Replacements in an antibody Fv against a BrnT family toxin

The target is a bacterial BrnT family toxin: MRKHGVDFADAATIFDDPLAVTVPDEGTEESRFVTIGSDAQARVLVVVYVWRDVRIRIISARRASRSEWRQYEG

The starting Fv, numbered sequentially along each chain: VH: QVQLVQSGSEVKKPGASVKVSCKASGYTFLLYPLSWVRQAPGQGLEWMGWINPMIGKAKYGNNLQGRVTVTTDTSTATAYMEVRSLTSDDTAVYYCARHDGEVEGYTLSVWGQGTLVTVSS VL: DVVMTQSPLSLPVTLGQPASISCRSSQSFLDSNGNTYLNWFQQRPGQSPRRLIYKASTRASGVPDRFSGSGSGTTFTLKISRVEAEDVGIYYCMQGSQGQITFGQGTKVEIK

Here is the predicted structure of the unmutated complex.
């Protein structure tokens, strides 16, 4: 459950960030989403996931780039 | 601080409809699907359905005969559950319950206080 | 159609003694990591249900350590190591699969 040095369990904590920004990831798979948020360690992460009914399955998690961090800042 | 607060008790006649509300607070509404669960007097818990507000998808229990509709209003962070064509068998306490934002499973971490619906002639 | 069967349905217990509740599912449920998603809830008289255990063995926040869950595949157990008066109520197992959620019938725990 690790990709790009980010443990998916740690990455999941971004969903508790009230400032997280979520956009659909159109054009690949049904119901894929991207959320940019701050995890419990105060890292700004980019997490790609799908919904399975009422559950989230994380596909990838990594630290945000400069442009993605700008998107998080607004 | 995560809370689910439901609308008050209702008394209905057979054949009517009832719509129960569930107001969520203390979390990001779109990120956490909600289930509705009912309990007839002296009986066990019966799952009625869930709604996932982010993807606009709902599923229902097989024994509900198409009489149940769940919806959300994201602007007010409120979920609704409607039962149509009521009979006395629909007398129950109706609960909303939030699915945990867990990556790995079905669970119901926070429950509303319940709404008693009584169907009598 | 998943059926969740609890036993016993009624469990009179002596204060300070252990208690055990069984839950059997008609189908085995495993996630992509081989973990089993079995929940246990407690409903005290006049109250809403409260989550005790999820993922078969993980205690929810604020649940005393006298409660433990175990099992895998189709058979699961909730144990109370030393029953206290506040443990009176109805206990339910629950599992979800394929977008459906199923509760067991409930086990009523009362002090004898």
């Amino acid at each position: 459950m690790r990709k790009h040095g980010v443990d998916f369990a740690d990455a999941a904590t971004i969903f508790d960030d009230p400032l997280a920004v979520t956009v659909p990831d159109e054009g690949t798979e049904e119901s894929r989403f991207v959320t940019i948020g701050s995890d419990a360690q105060a890292r700004v992460l980019v997490v790609v996931y799908v919904w399975r009914d009422v559950r989230i399955r994380i596909i990838s998690a990594r630290r945000a780039s400069r442009s993605e961090w700008r998107q998080y800042e607004g | 601080q995560v809370q689910l607060v439901q609308s008050g008790s209702e008394v209905k006649k057979p054949g009517a409809s009832v719509k129960v509300s569930c107001k969520a607070s203390g979390y990001t509404f779109l990120l956490y699907p909600l289930s509705w669960v009912r309990q007839a007097p002296g009986q066990g818990l019966e799952w009625m359905g869930w709604i996932n507000p982010m993807i606009g998808k709902a599923k229902y229990g097989n024994n509900l005969q198409g009489r149940v509709t769940v919806t959300t209003d994201t602007s007010t962070a409120t979920a609704y559950m409607e039962v149509r064509s009521l009979t006395s068998d629909d007398t129950a306490v109706y609960y909303c319950a939030r699915h945990d934002g867990e990556v790995e499973g079905y669970t119901l971490s926070v429950w509303g206080q319940g709404t008693l619906v009584t169907v009598s002639s | 159609d998943v059926v969740m069967t609890q036993s016993p349905l009624s469990l009179p217990v002596t204060l300070g003694q252990p208690a055990s509740i069984s839950c059997r599912s008609s189908q085995s449920f495993l996630d992509s990591n081989g973990n089993t998603y079995l929940n246990w809830f407690q409903q005290r008289p006049g109250q809403s249900p409260r989550r005790l255990i999820y993922k078969a063995s993980t205690r929810a926040s604020g649940v005393p350590d006298r409660f433990s869950g175990s099992g895998s595949g189709t058979t699961f157990t909730l144990k109370i190591s030393r029953v206290e008066a506040e443990d009176v109520g109805i206990y339910y197992c629950m599992q979800g699969s394929q977008g459906q959620i199923t509760f067991g019938q409930g086990t009523k725990v009362e002090i004898k």

All structures and effects on binding described here are computed predictions, not measurements.

1. Heavy-chain E104V/Y106E is predicted to impair binding relative to the starting design. Heavy-chain E104 only grazes target R55 and I56, while Y106 rests against target V54 and R55. A glutamate at 106 might seem a good partner for the arginine, but the variant cannot be placed reliably on the target, so its contacts are unknown. The starting sequence remains the working design.

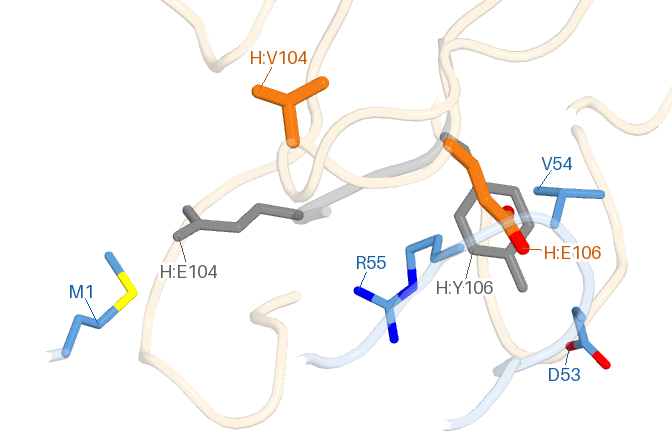
Heavy-chain E104V/Y106E overlaid on the earlier pose, with old side chains in gray, new ones in orange and target M1, D53, V54 and R55 in blue. These views use one predicted model apiece and draw its polar contacts as dashes; some don't hold up in repeat predictions, and the text doesn't count them.

2. The variant with heavy-chain W50K and light-chain G99R is predicted to bind worse. The tryptophan lies against target D53 and V54, and the glycine just reaches D53. Both replacements offer positive charge to that aspartate, yet no dependable complex emerges. Losing the broad aromatic surface may outweigh any attraction, though the arginine could also be responsible.

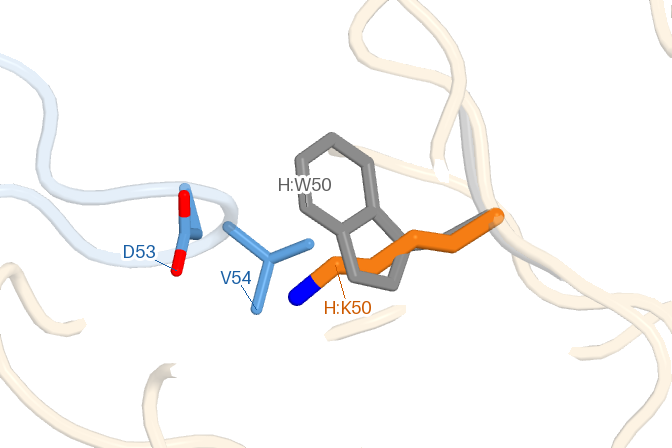
Heavy-chain W50K overlaid on the earlier pose beside target D53 and V54.

3. Heavy-chain L30I/G105R is predicted to impair binding. The original contacts are faint, heavy-chain L30 with target W51 and G105 with target R55, and the variant's placement is uncertain. An arginine at 105 could repel target R55 or restrict the CDR-H3 backbone, but its effect cannot be separated from that of L30I.

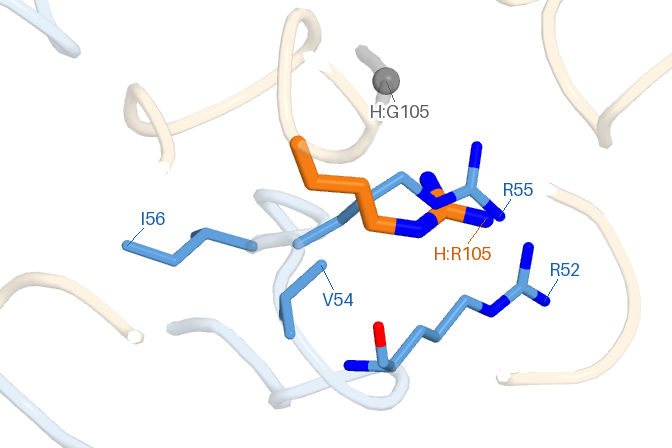
Heavy-chain G105R overlaid on the earlier pose near target R52, V54, R55 and I56.

4. With heavy-chain V103P alone, the Fv is predicted to bind worse. The valine makes a hydrophobic contact with target I58, and the proline variant has no well-defined binding mode. Proline removes a backbone NH and limits backbone rotation, so the cost may lie in the shape of CDR-H3 more than in this particular contact.

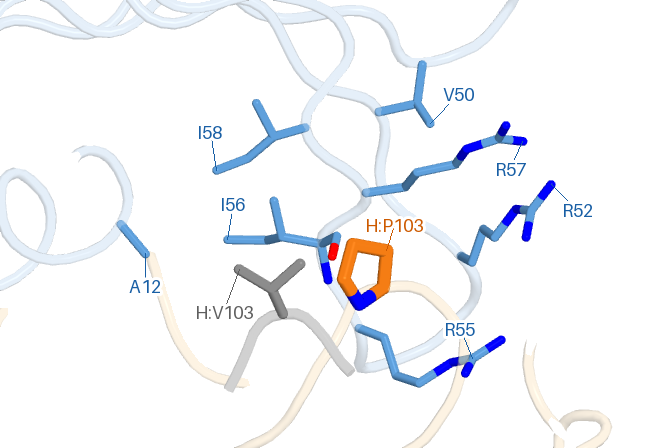
Heavy-chain V103P overlaid on the earlier pose, with target residues including R55, I56, R57 and I58.

5. Heavy-chain G105P is predicted to impair binding. The glycine only brushes target R55, so there is little direct contact to lose, yet the variant cannot be positioned with confidence. This suggests that the loop depends on the small size or backbone freedom of glycine here.

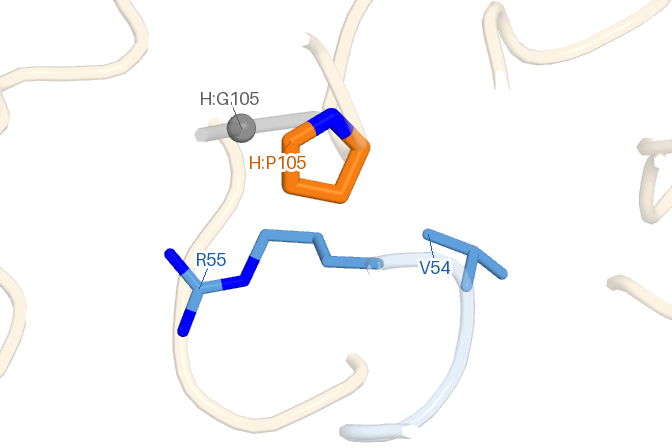
Heavy-chain G105P overlaid on the earlier pose next to target V54 and R55.

6. The heavy-chain H99R/Y106T variant is predicted to bind worse. Both original rings lean on target V54, and the tyrosine also meets target R55. The new contacts cannot be modelled reliably. A long, charged arginine may be a poor neighbor for valine, while threonine offers less surface than tyrosine, and this variant alone does not distinguish the two effects.

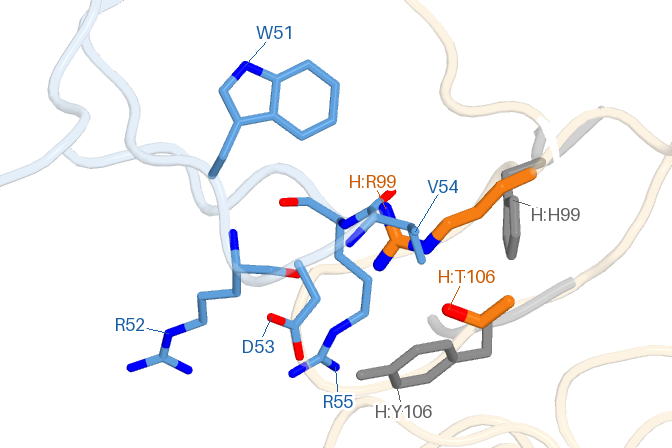
Heavy-chain H99R/Y106T overlaid on the earlier pose along target W51 to R55.

7. Combining heavy-chain W50Y with light-chain N33W is predicted to impair binding. Heavy-chain W50 covers target D53 and V54, whereas light-chain N33 has no consistent target contact. The variant gives no trustworthy arrangement to inspect. Tyrosine may be too small to stand in for the indole, or the new light-chain tryptophan may crowd its surroundings.

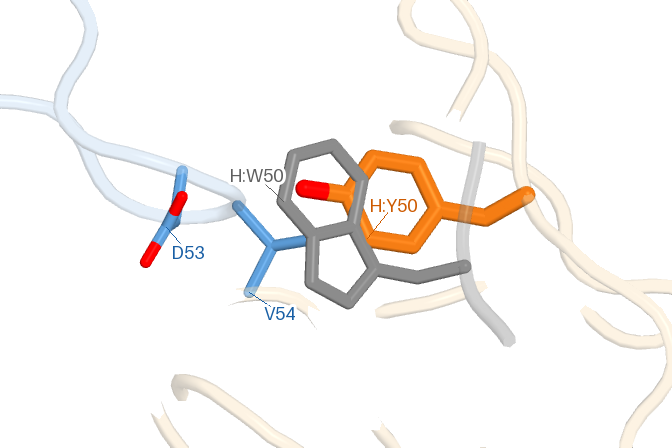
Heavy-chain W50Y beside target D53 and V54.

8. Heavy-chain T28S/M54Q is predicted to improve binding and becomes the working design. The methionine lay against target T22, F33 and W51. Glutamine gives up T22, stays against both aromatic rings and adds hydrogen bonds to target Y49 and W51. Its amide appears to suit a patch where the rings carry polar groups. The serine also hydrogen-bonds to the backbone of target P18, where threonine had no lasting contact, so either replacement may contribute.

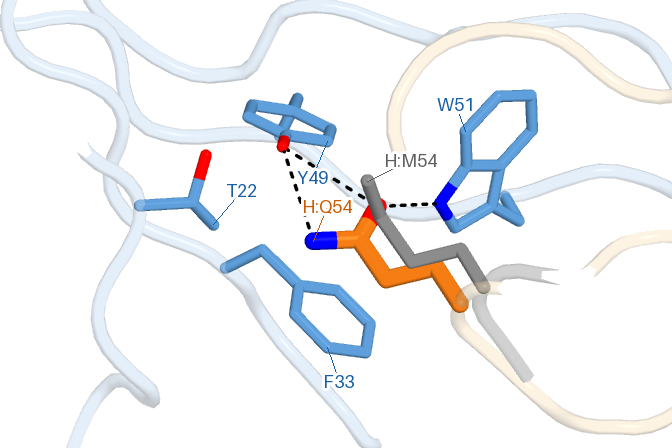
Heavy-chain M54Q among target T22, F33, Y49 and W51.

9. With heavy-chain W50N/Q54R, the variant is predicted to bind far worse than the working design. It removes both the indole that meets target D53 and V54 and the amide that hydrogen-bonds to target Y49 and W51. No convincing complex is found. Asparagine probably covers too little surface, and arginine, which is longer than glutamine and has no side-chain hydrogen-bond acceptor, may fit the aromatic patch poorly.

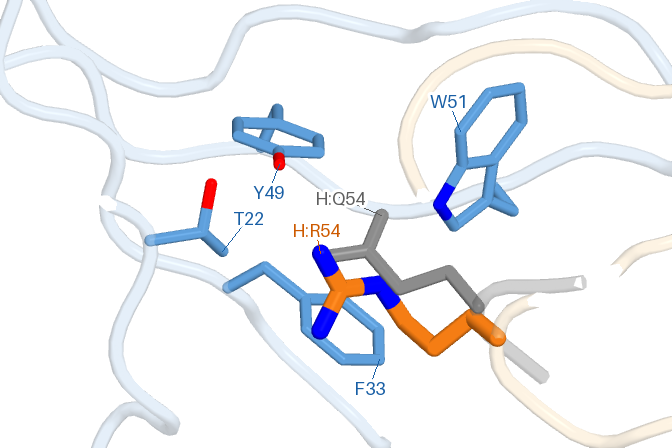
Heavy-chain Q54R overlaid on the earlier pose among target T22, F33, Y49 and W51.

10. The single replacement heavy-chain Y32F is predicted to improve binding and is carried forward. In the working design, tyrosine contacts target F15 and hydrogen-bonds to its backbone and to target D16. Phenylalanine keeps only the nonpolar contact with F15. The hydroxyl's hydrogen bonds may not repay the cost of removing it from water, although the contacts alone do not explain the gain.

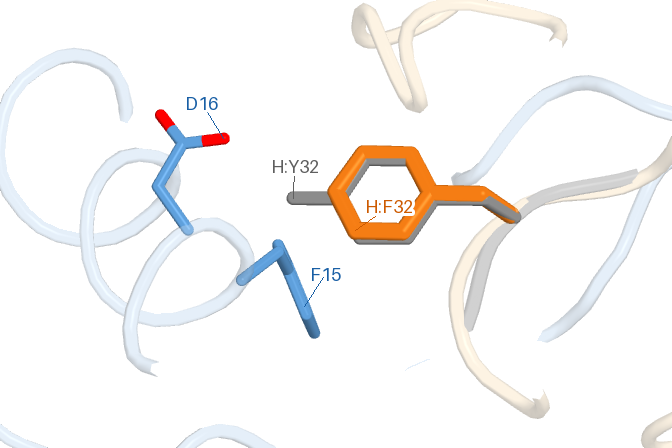
Heavy-chain Y32F next to target F15 and D16.

11. Heavy-chain G101Y together with light-chain G99I is predicted to impair binding. Both glycines have only marginal contacts, while the new tyrosine lies against target F15 and I56 and the isoleucine against target D53. Elsewhere, however, heavy-chain S28 loses its hydrogen bond to the target P18 backbone, and heavy-chain K59 loses its salt bridge to D53. The added bulk may shift the Fv enough to cost more than it gains.

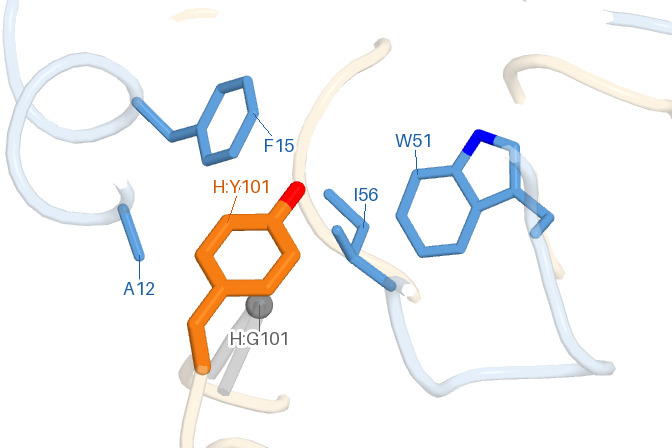
Heavy-chain G101Y with target A12, F15, W51 and I56.

12. A variant carrying heavy-chain K59L and light-chain G99F is predicted to bind far worse. The lysine forms a salt bridge with target D53, which the glycine scarcely reaches. With the variant's placement unresolved, a plausible reading is that removing a countercharge and adding hydrophobic bulk leaves the aspartate in unfavorable surroundings.

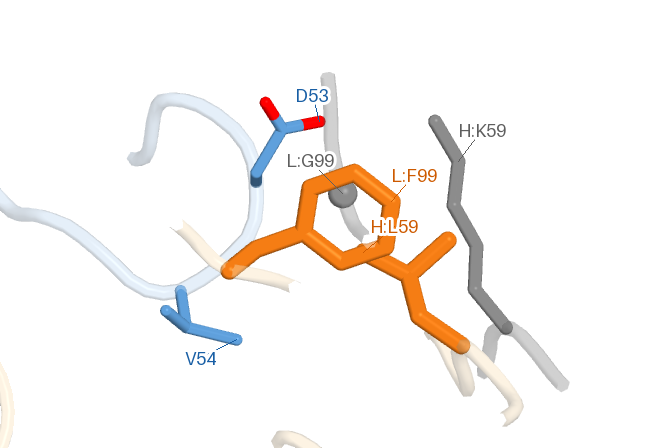
Heavy-chain K59L and light-chain G99F near target D53 and V54.

13. Heavy-chain L30I/Q54M is predicted to impair binding. Methionine contacts target T22, F33, Y49 and W51 but lacks glutamine's hydrogen bonds to Y49 and W51. Isoleucine loses leucine's faint contact with W51, and heavy-chain S28 no longer bonds to the backbone of target D17 and P18. This fits a preference for glutamine at 54, though L30I, also present in variant 3, may share the blame.

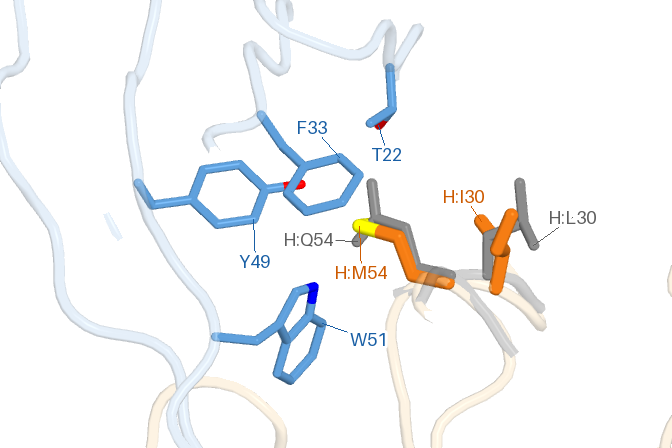
Heavy-chain L30I/Q54M with target T22, F33, Y49 and W51.

14. The heavy-chain P33G/G105V pair is predicted to impair binding severely. Proline sits against target W51 and V54, whereas glycine at 33 retains only a glancing contact with V54. Valine at 105 engages target R55 no more than glycine did, and a new hydrogen bond from heavy-chain Y106 to target D53 does not compensate. Lost hydrophobic contact at 33 and a constrained loop at 105 are both plausible causes.

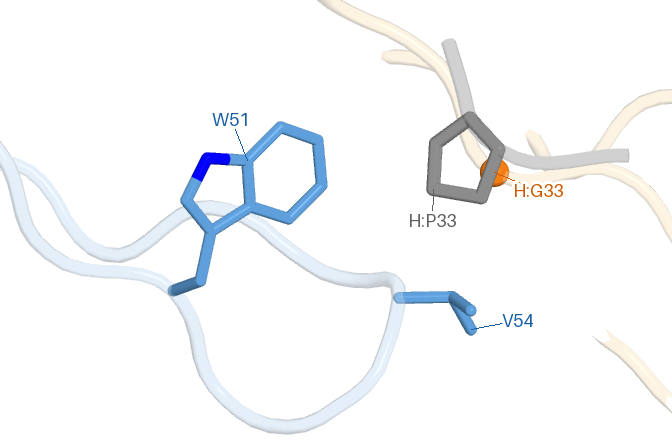
Heavy-chain P33G beside target W51 and V54.

15. With heavy-chain P33T/I55P, the Fv is predicted to bind worse. Threonine touches target V54 and hydrogen-bonds to its backbone but loses target W51. Proline at 55 keeps isoleucine's contacts with target F33 and W51. Heavy-chain Y106 gains a hydrogen bond to target D53, but the salt bridges from heavy-chain K57 and K59 to D53 disappear, as does the bond from heavy-chain S28 to target P18. The replacements may therefore disturb how CDR-H1 and CDR-H2 sit.

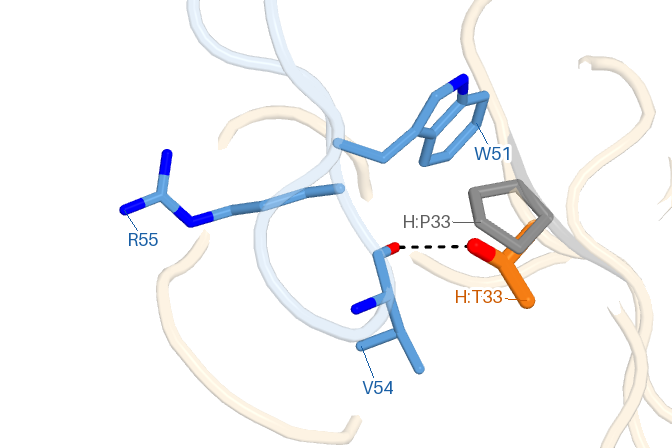
Heavy-chain P33T near target W51, V54 and R55, with the earlier binder overlaid on the new pose.

16. Heavy-chain H99F/Y106T is predicted to improve binding, and both replacements enter the working design. Phenylalanine takes over histidine's contact with target V54. Threonine gives up tyrosine's contact with V54 and only skims target R55, so the ring at 106 appears dispensable here. Variant 6 paired the same threonine with arginine at 99 and fared worse. The contrast suggests that target V54 prefers a nonpolar partner, although the two variants also differ at heavy-chain 28, 32 and 54.

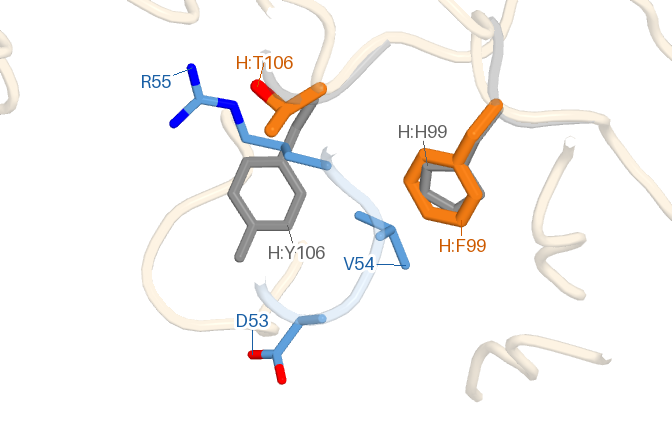
Heavy-chain H99F/Y106T with target D53, V54 and R55.

17. The heavy-chain F32H/G101T variant is predicted to bind better and is kept. Histidine exchanges phenylalanine's nonpolar contact with target F15 for a hydrogen bond to its backbone. Threonine settles against target F15, W51 and I56, where glycine hardly reached F15 and I56. It may fill this space without the crowding suspected for tyrosine in variant 11, though neither replacement is tested alone. Heavy-chain V103 loses contact with target I58, and heavy-chain E102 now meets target D16, bringing like charges close together.

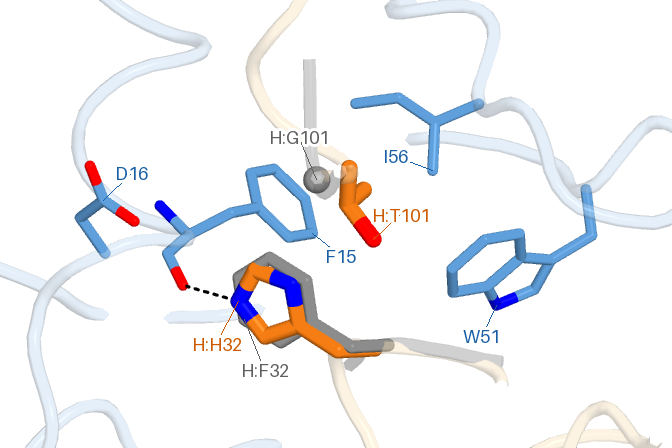
Heavy-chain F32H/G101T with target F15, D16, W51 and I56.

The best design is variant 17, which is predicted to bind far better than the start and has a confidently modelled interface. It carries heavy-chain T28S/Y32H/M54Q/H99F/G101T/Y106T and an unchanged light chain.

Its sequence: VH: QVQLVQSGSEVKKPGASVKVSCKASGYSFLLHPLSWVRQAPGQGLEWMGWINPQIGKAKYGNNLQGRVTVTTDTSTATAYMEVRSLTSDDTAVYYCARFDTEVEGTTLSVWGQGTLVTVSS VL: DVVMTQSPLSLPVTLGQPASISCRSSQSFLDSNGNTYLNWFQQRPGQSPRRLIYKASTRASGVPDRFSGSGSGTTFTLKISRVEAEDVGIYYCMQGSQGQITFGQGTKVEIK

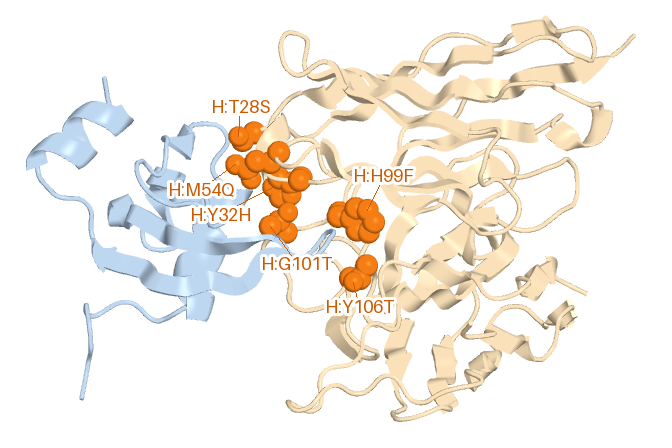
The whole final complex, with the target in pale blue, the binder in pale orange and side chains that differ from the start as orange spheres.

Against this target, the predictions favor a heavy chain that surrounds target W51, D53 and V54. Target V54 is best served by nonpolar rings, here heavy-chain P33, W50 and F99. Target D53 takes positive charge from heavy-chain K57 and K59 and a backbone hydrogen bond from heavy-chain N52. The aromatic patch of target F33, Y49 and W51 suits a hydrophobic side chain at heavy-chain 55 beside a glutamine at 54, which supplies both surface contact and hydrogen bonds. Around target F15, the favored combination is leucine at heavy-chain 31, histidine at 32 and a compact threonine at 101. When 101 is glycine, phenylalanine at 32 is preferred to tyrosine.

The predictions disfavor proline at heavy-chain 103 or 105, each tested alone. Paired replacements argue more tentatively against other side chains at heavy-chain 105, replacing heavy-chain P33 or W50, arginine at heavy-chain 54 or 99, and bulk at light-chain 99. New contacts are not favored when they come at the expense of the salt bridges to target D53.